# Mutating a nanobody against an HTH marR-type domain-containing protein

Target, an HTH marR-type domain-containing protein: MVCFGVYSASHAFTQAYRRVLAPWKLTYPQYLVIVALGEQEPRSVKELGEELFLDSGTLSPLIRRLEARGVVSRSRSPHDERVVEVALTDDGRALRSELSVVGAEIARCTGLTEEKARMLLDVVHDLNRVMRTTDEAIAS

Starting nanobody (VHH), numbered sequentially along the chain: QVQLVESGGALVQPGGSLRLSCAASGFTVSTYPMRWYRQAPGKEREWVAGMPLSEKWISYEDSVKGRFTISRDDARNTVYLQMNSLKPEDTAVYYCNVEYYGSYWGQGTQVTVSS

Here is the predicted structure of the unmutated complex.
């Protein structure tokens, strides 16, 4: 029951984001990168991957496409040339601000209060932590 | 109440041009992202063009990029799709769409590209 509940909810969110993001021609992962950078920039590619649960094979082409659109810029860290950092451009910050309508529309679609959304997030976050640790142990 | 009414669909020759209109009521088109979709017979409805809040981020499906132009007239509360260099594969029913406390669609307008 819980497993199917999570699966079906994830599918519903994916469909909702696809509809709502269409005017910008953004995928959900691209949107999440923009939101994450809006909270704190610059971020390394590794940091973004860890936060978003995306490997570098998925994340690097996604960031390259965002850079090609003028949304983000990439640079080498002044502290470690091997580290690539990602930041929003001025256009990217304006886009992030405009995308606030996406969050508002998704919030209305769910009907969740702030309190219920926080409780749900806590439960799901703990579940992800436990399950990903178990998968790593088995795969070793 | 939200309503969208598409018009301007017609039969045109390949290489021709056509302008579709989407007249909106119940909301202001400049404050919500607007979209054009199309549906060919036997196929799923597909996204064609997006009019976000700022014109800088207007975007198109790859097969129509450079041929189609989305625009809006705030005074008429209307969104347009200018279609140039039309091809037989552009034949479809064209719909406009807004996400405004739910998903709203017009009734569609038929575009047929045939010699």

All structures, and all gains, losses and neutral effects described here, were computed rather than measured.

## 1. K56R

The first design changed K56 in the nanobody's CDR2. The starting sequence could not be placed reliably on the target, so the lysine had no known contacts.

Predicted affinity was higher, and this design became the reference. R56 formed a salt bridge with target D91 and a hydrogen bond to the backbone of target R69. Lysine is also positive, so the benefit probably came from arginine's longer reach and broad guanidinium group, which can engage a carboxylate and a carbonyl together.

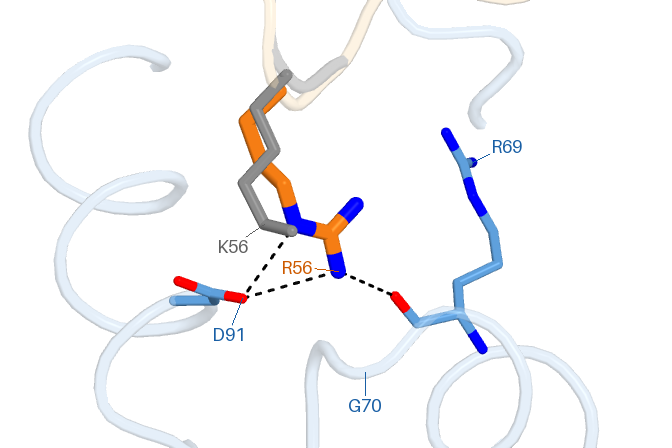
K56R near target R69, G70 and D91, with the old side chain in gray, the new one in orange and target residues in blue. In every panel, a dashed line is a polar contact in that particular model; the text counts only contacts that most of the models share.

## 2. W57S

The next CDR2 residue, W57, lay against target W24, V71, D91 and L95.

Serine was predicted to destabilize the complex severely, and no dependable binding arrangement emerged. A small polar side chain cannot cover that largely hydrophobic patch, which suggested that the indole was an anchor.

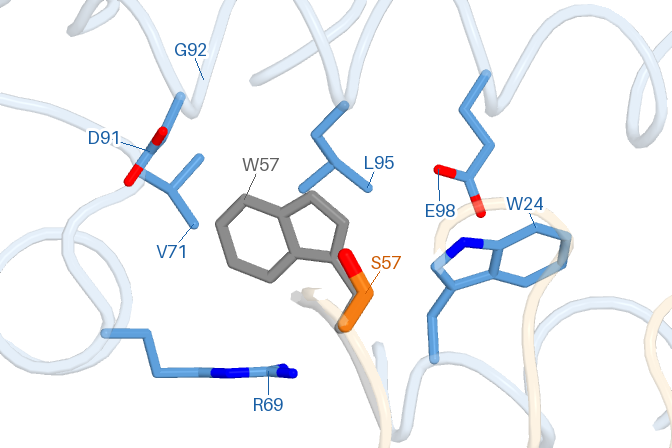
W57S overlaid on the reference pose, with target W24, V71, D91 and L95 among the residues shown.

## 3. Y100R

In CDR3, Y100 only grazed target E105.

Predicted binding was essentially unchanged, so the tyrosine stayed. R100 was just as peripheral and formed no salt bridge with E105. A nearby opposite charge apparently offered little when the side chains did not pair up.

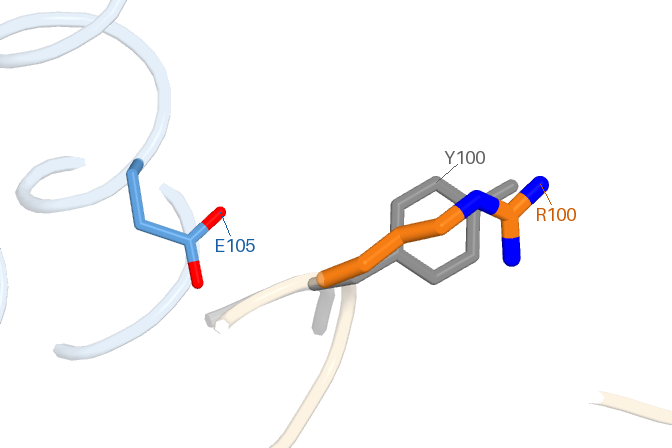
Y100R beside target E105.

## 4. W57E

This design put glutamate in place of nanobody W57, whose ring contacted target W24, V71, D91 and L95.

The predicted effect was strongly negative, and the nanobody's placement again became uncertain. Glutamate would bring a negative charge close to nonpolar groups and to acidic D91. Since neutral serine also fared badly, though, losing the large aromatic surface was the simplest explanation for both results.

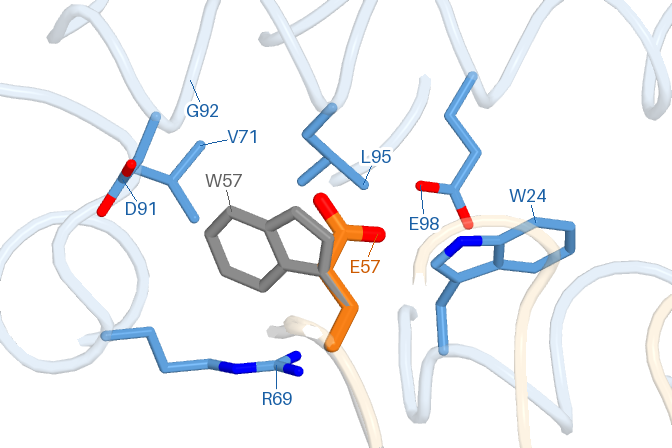
W57E superimposed on the reference pose, near target W24, V71, D91 and L95.

## 5. Y101W

Y101 in CDR3, which rested against target R108, was enlarged to tryptophan.

The mutation was predicted to be very damaging, and it left no trustworthy model of the complex. Tryptophan often stacks well with arginine, but its fused rings may have been too bulky for this loop to accommodate beside the target helix.

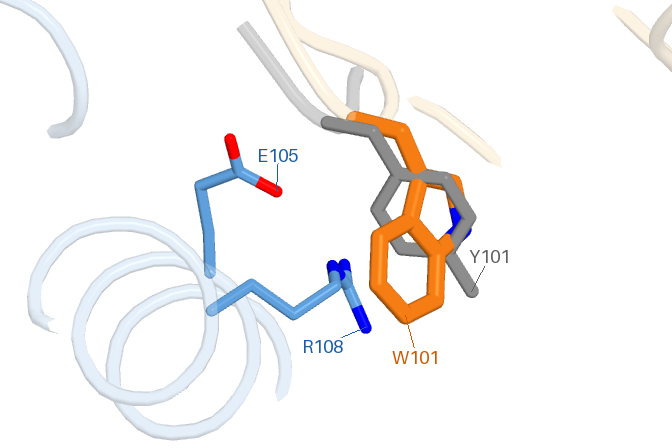
Y101W with target E105 and R108.

## 6. P52G

CDR2 residue P52 sat against target P23 and W24.

With glycine, predicted affinity was far lower and the binding mode was unresolved. Proline offers a nonpolar ring and restricts the backbone, while glycine does neither. Lost contact, a floppier CDR2 or both could have been responsible.

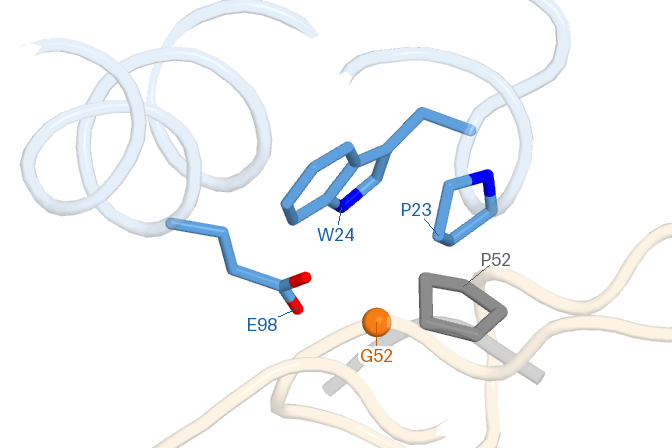
P52G with target P23, W24 and E98.

## 7. S54Y

S54 in CDR2 hydrogen-bonded to target E98 through both its backbone and its side chain.

Predicted binding was sharply reduced, with no reliable docking of the variant. Tyrosine also has a hydroxyl, but holds it much farther from the backbone. It probably could not reproduce serine's close grip on E98, and its ring may have crowded the helix.

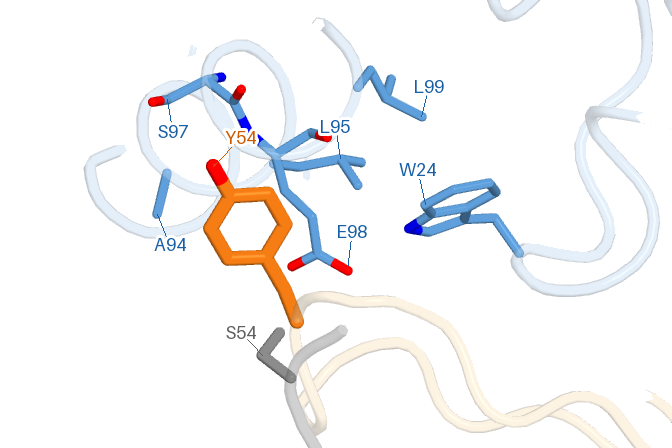
S54Y laid onto the reference pose, with target W24, L95 and E98 among the surrounding residues.

## 8. Y101G

This mutation removed the side chain of nanobody Y101, which had leaned on target R108.

It was predicted to be advantageous, and the design became the reference, now carrying K56R and Y101G. The backbone of G101 hydrogen-bonded to target E105, and nanobody E99 gained close contact with target R19. Glycine's small size and flexibility likely let CDR3 settle against the target, a gain that outweighed the R108 contact. That also fitted the poor result with the larger tryptophan.

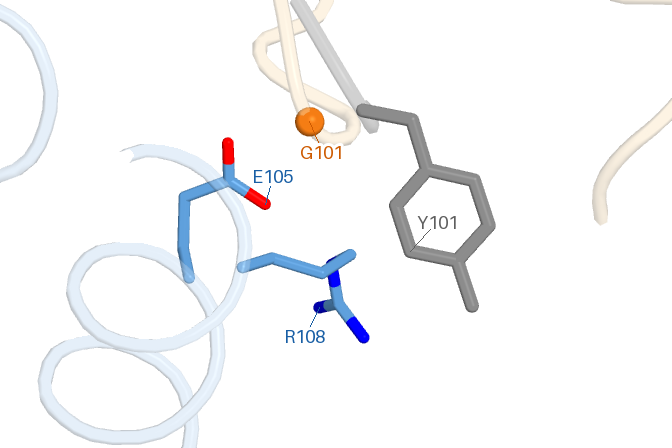
Y101G with target E105 and R108.

## 9. Y100L

Leucine replaced Y100 in CDR3, which still had only marginal contact with target E105.

The mutation was predicted to be tolerated, with no real gain, and was not kept. L100 made a backbone hydrogen bond to E105. Such a bond does not require leucine, and its appearance here showed that an added contact need not improve a prediction.

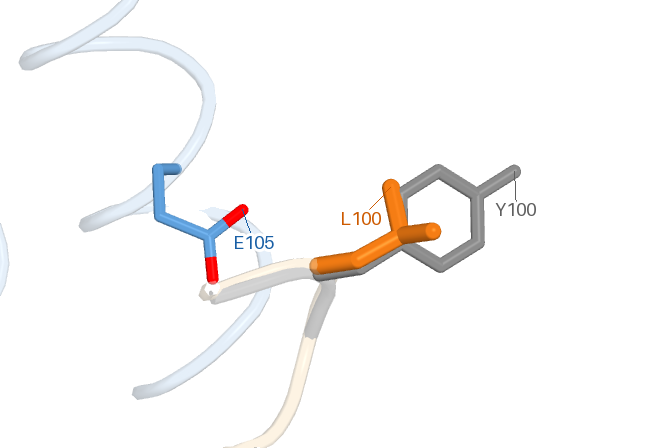
Y100L next to target E105.

## 10. E99M

E99 in CDR3 touched target R19 and E105. It formed a salt bridge with the arginine, but also sat close to the like charge of E105.

Methionine had a large negative predicted effect. M99 still touched E105 but lost R19. Going neutral removed the repulsion and the attraction together, and the pairing with R19 appeared to matter much more.

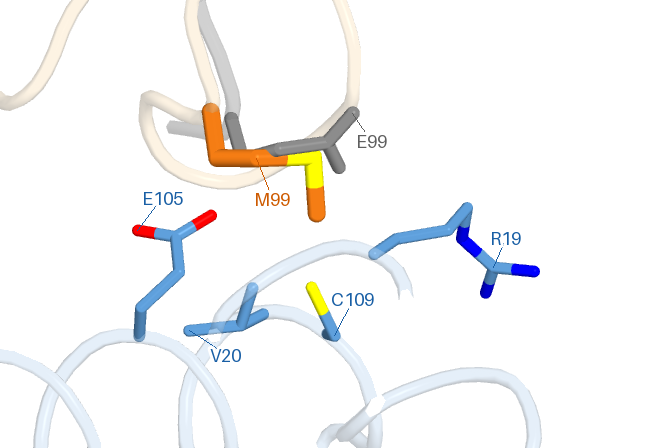
E99M with target R19, V20, E105 and C109.

## 11. R56E

This design reversed the charge of nanobody R56, the partner of target D91 and of the target R69 backbone.

Predicted affinity was much lower. E56 made neither interaction and placed its negative charge near D91. The likely cause was repulsion combined with the loss of a hydrogen-bond donor, supporting the idea that this spot suited a guanidinium group.

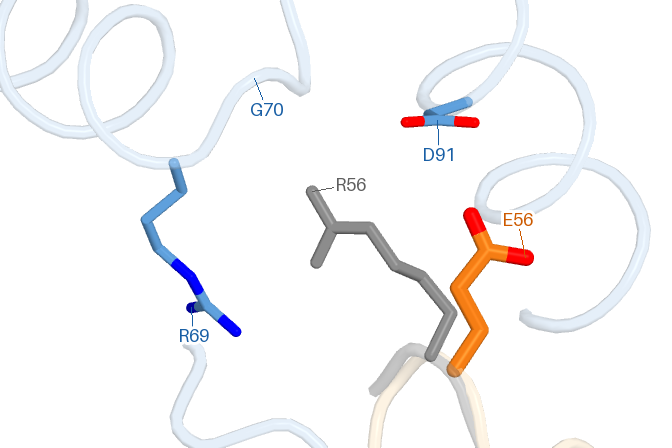
R56E with target R69, G70 and D91.

## 12. L53S

L53 in CDR2 nestled against target E98 and V101, and its backbone hydrogen-bonded to E98.

Predicted binding was reduced. S53 kept its interactions with E98 but no longer reached V101. Nanobody Y32 picked up contact with V101, while framework residue W47 lost contact with target A22. Because the backbone bond survived, the drop probably reflected the loss of leucine's hydrophobic bulk, for which Y32 did not compensate.

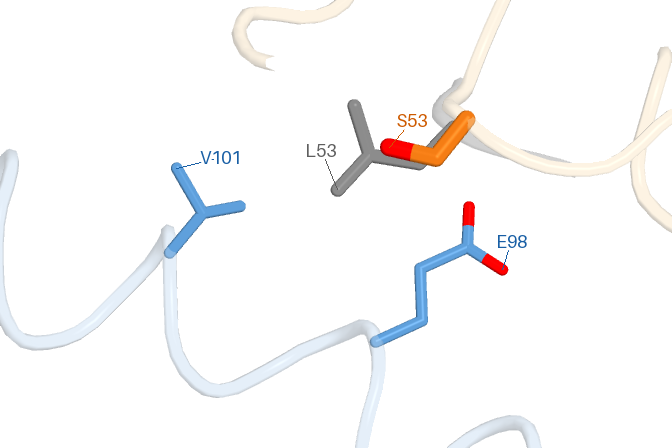
L53S with target E98 and V101.

## 13. R35V

R35, assigned here to CDR1, hydrogen-bonded to the backbone of target R19 and V20 and lay against target P23.

Valine was predicted to stabilize the complex, and it joined R56 and G101 in the new reference. V35 fitted against target A22 and P23. Besides the arginine's hydrogen bonds, the design gave up nanobody W47's nonpolar contact with A22, along with nanobody S59's hydrogen bond to the P23 backbone and its contact with target K25.

The contacts alone did not explain the gain. One possibility was that a compact hydrophobic residue suited this alanine and proline surface better than arginine, whose charge is costly to bury.

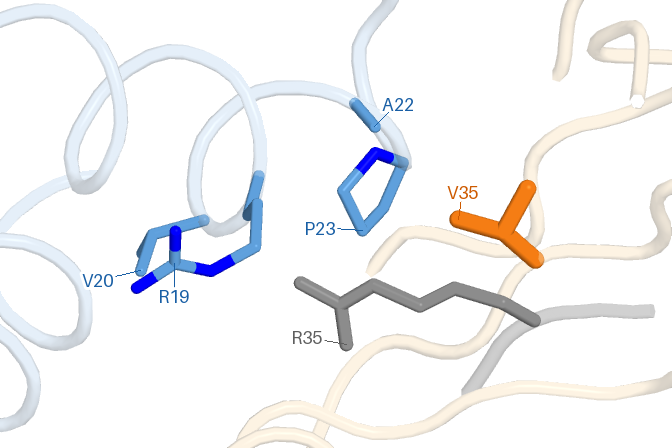
R35V with target R19, V20, A22 and P23.

## 14. Y100L

Leucine was tried again at CDR3 position 100, this time with V35 present. In this reference, Y100 already made a backbone hydrogen bond to target E105.

The predicted effect was neutral, and tyrosine was retained. L100 made the same bond. Together with the earlier arginine and leucine results, this suggested that the side chain here contributed little.

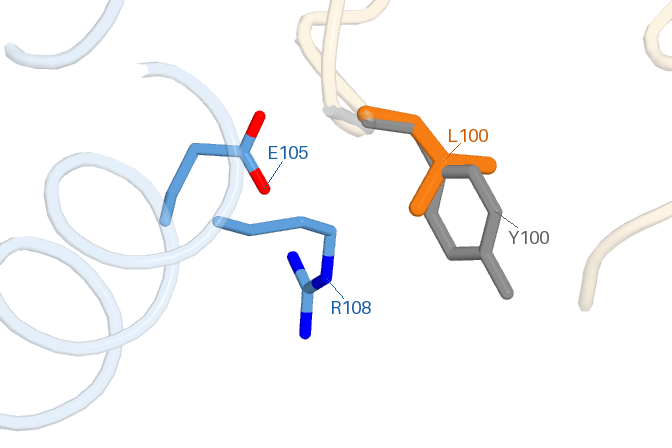
Y100L with target E105 and R108.

## 15. T31D

T31 in CDR1 had no consistent contact with the target.

Aspartate left predicted affinity about the same and was not carried forward. D31 found no steady partner either, so the added charge was presumably too far from the interface to matter.

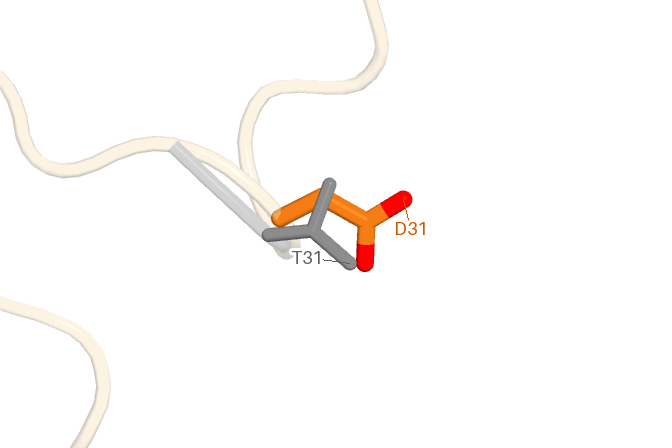
T31D, with no target residue close enough to be drawn.

## 16. S59A

S59 in CDR2 brushed lightly against target P23, W24, K25 and R69.

Alanine was predicted to be tolerated, without a clear benefit, so the reference kept its serine. A59 sat against K25, in a target loop. The serine hydroxyl had already lost its hydrogen bond with R35V, which may explain why it was dispensable.

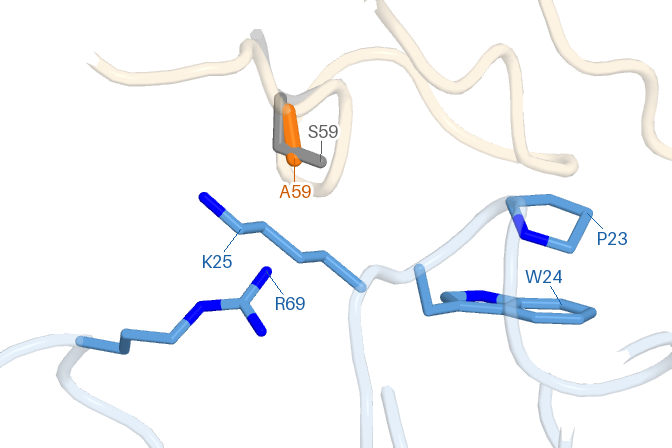
S59A with target P23, W24, K25 and R69.

## The best design

The overall best was design 13, which combined K56R, Y101G and R35V: QVQLVESGGALVQPGGSLRLSCAASGFTVSTYPMVWYRQAPGKEREWVAGMPLSERWISYEDSVKGRFTISRDDARNTVYLQMNSLKPEDTAVYYCNVEYGGSYWGQGTQVTVSS

Its predicted binding was greatly improved over the start, and its interface was modelled with confidence.

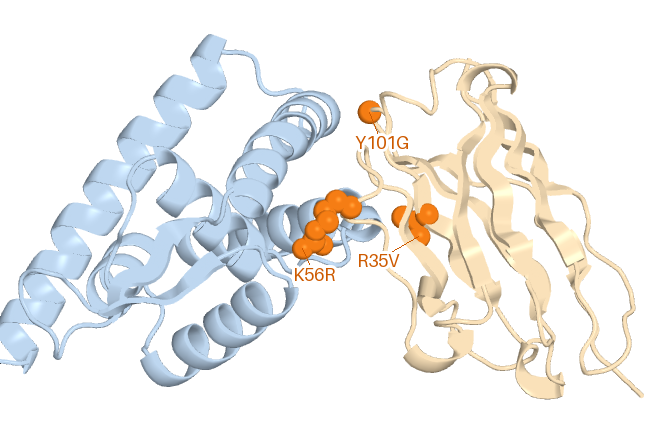
The whole final complex, with the target in pale blue, the nanobody in pale orange and the side chains that differ from the start as orange spheres.

## What this target wants from a binder

The predictions favored an interface built largely on CDR2. Its hydrophobic part needed a large aromatic at 57 to cover target W24, V71 and L95, proline at 52 against target W24, and a nonpolar residue such as leucine at 53 to reach target V101. Its polar part needed a small hydrogen-bond donor at 54 for target E98, and arginine at 56 for target D91 and the R69 backbone.

On the neighboring surface, a compact hydrophobic residue at 35 was favored against target A22 and P23. Nanobody P33 also touched target P23 and W24, while W47 hydrogen-bonded to the target A22 backbone and lay against K25, although neither position was mutated.

In CDR3, the predictions favored glutamate at 99 to pair with target R19, and glycine at 101, whose backbone bonded to target E105. Positions 31, 59 and 100 accepted the substitutions tried but gained nothing from them.

The changes to avoid, by these predictions, were small or polar replacements at 52, 53 and 57, bulky rings at 54 and 101, a negative charge facing target D91, and loss of the acid that paired with target R19.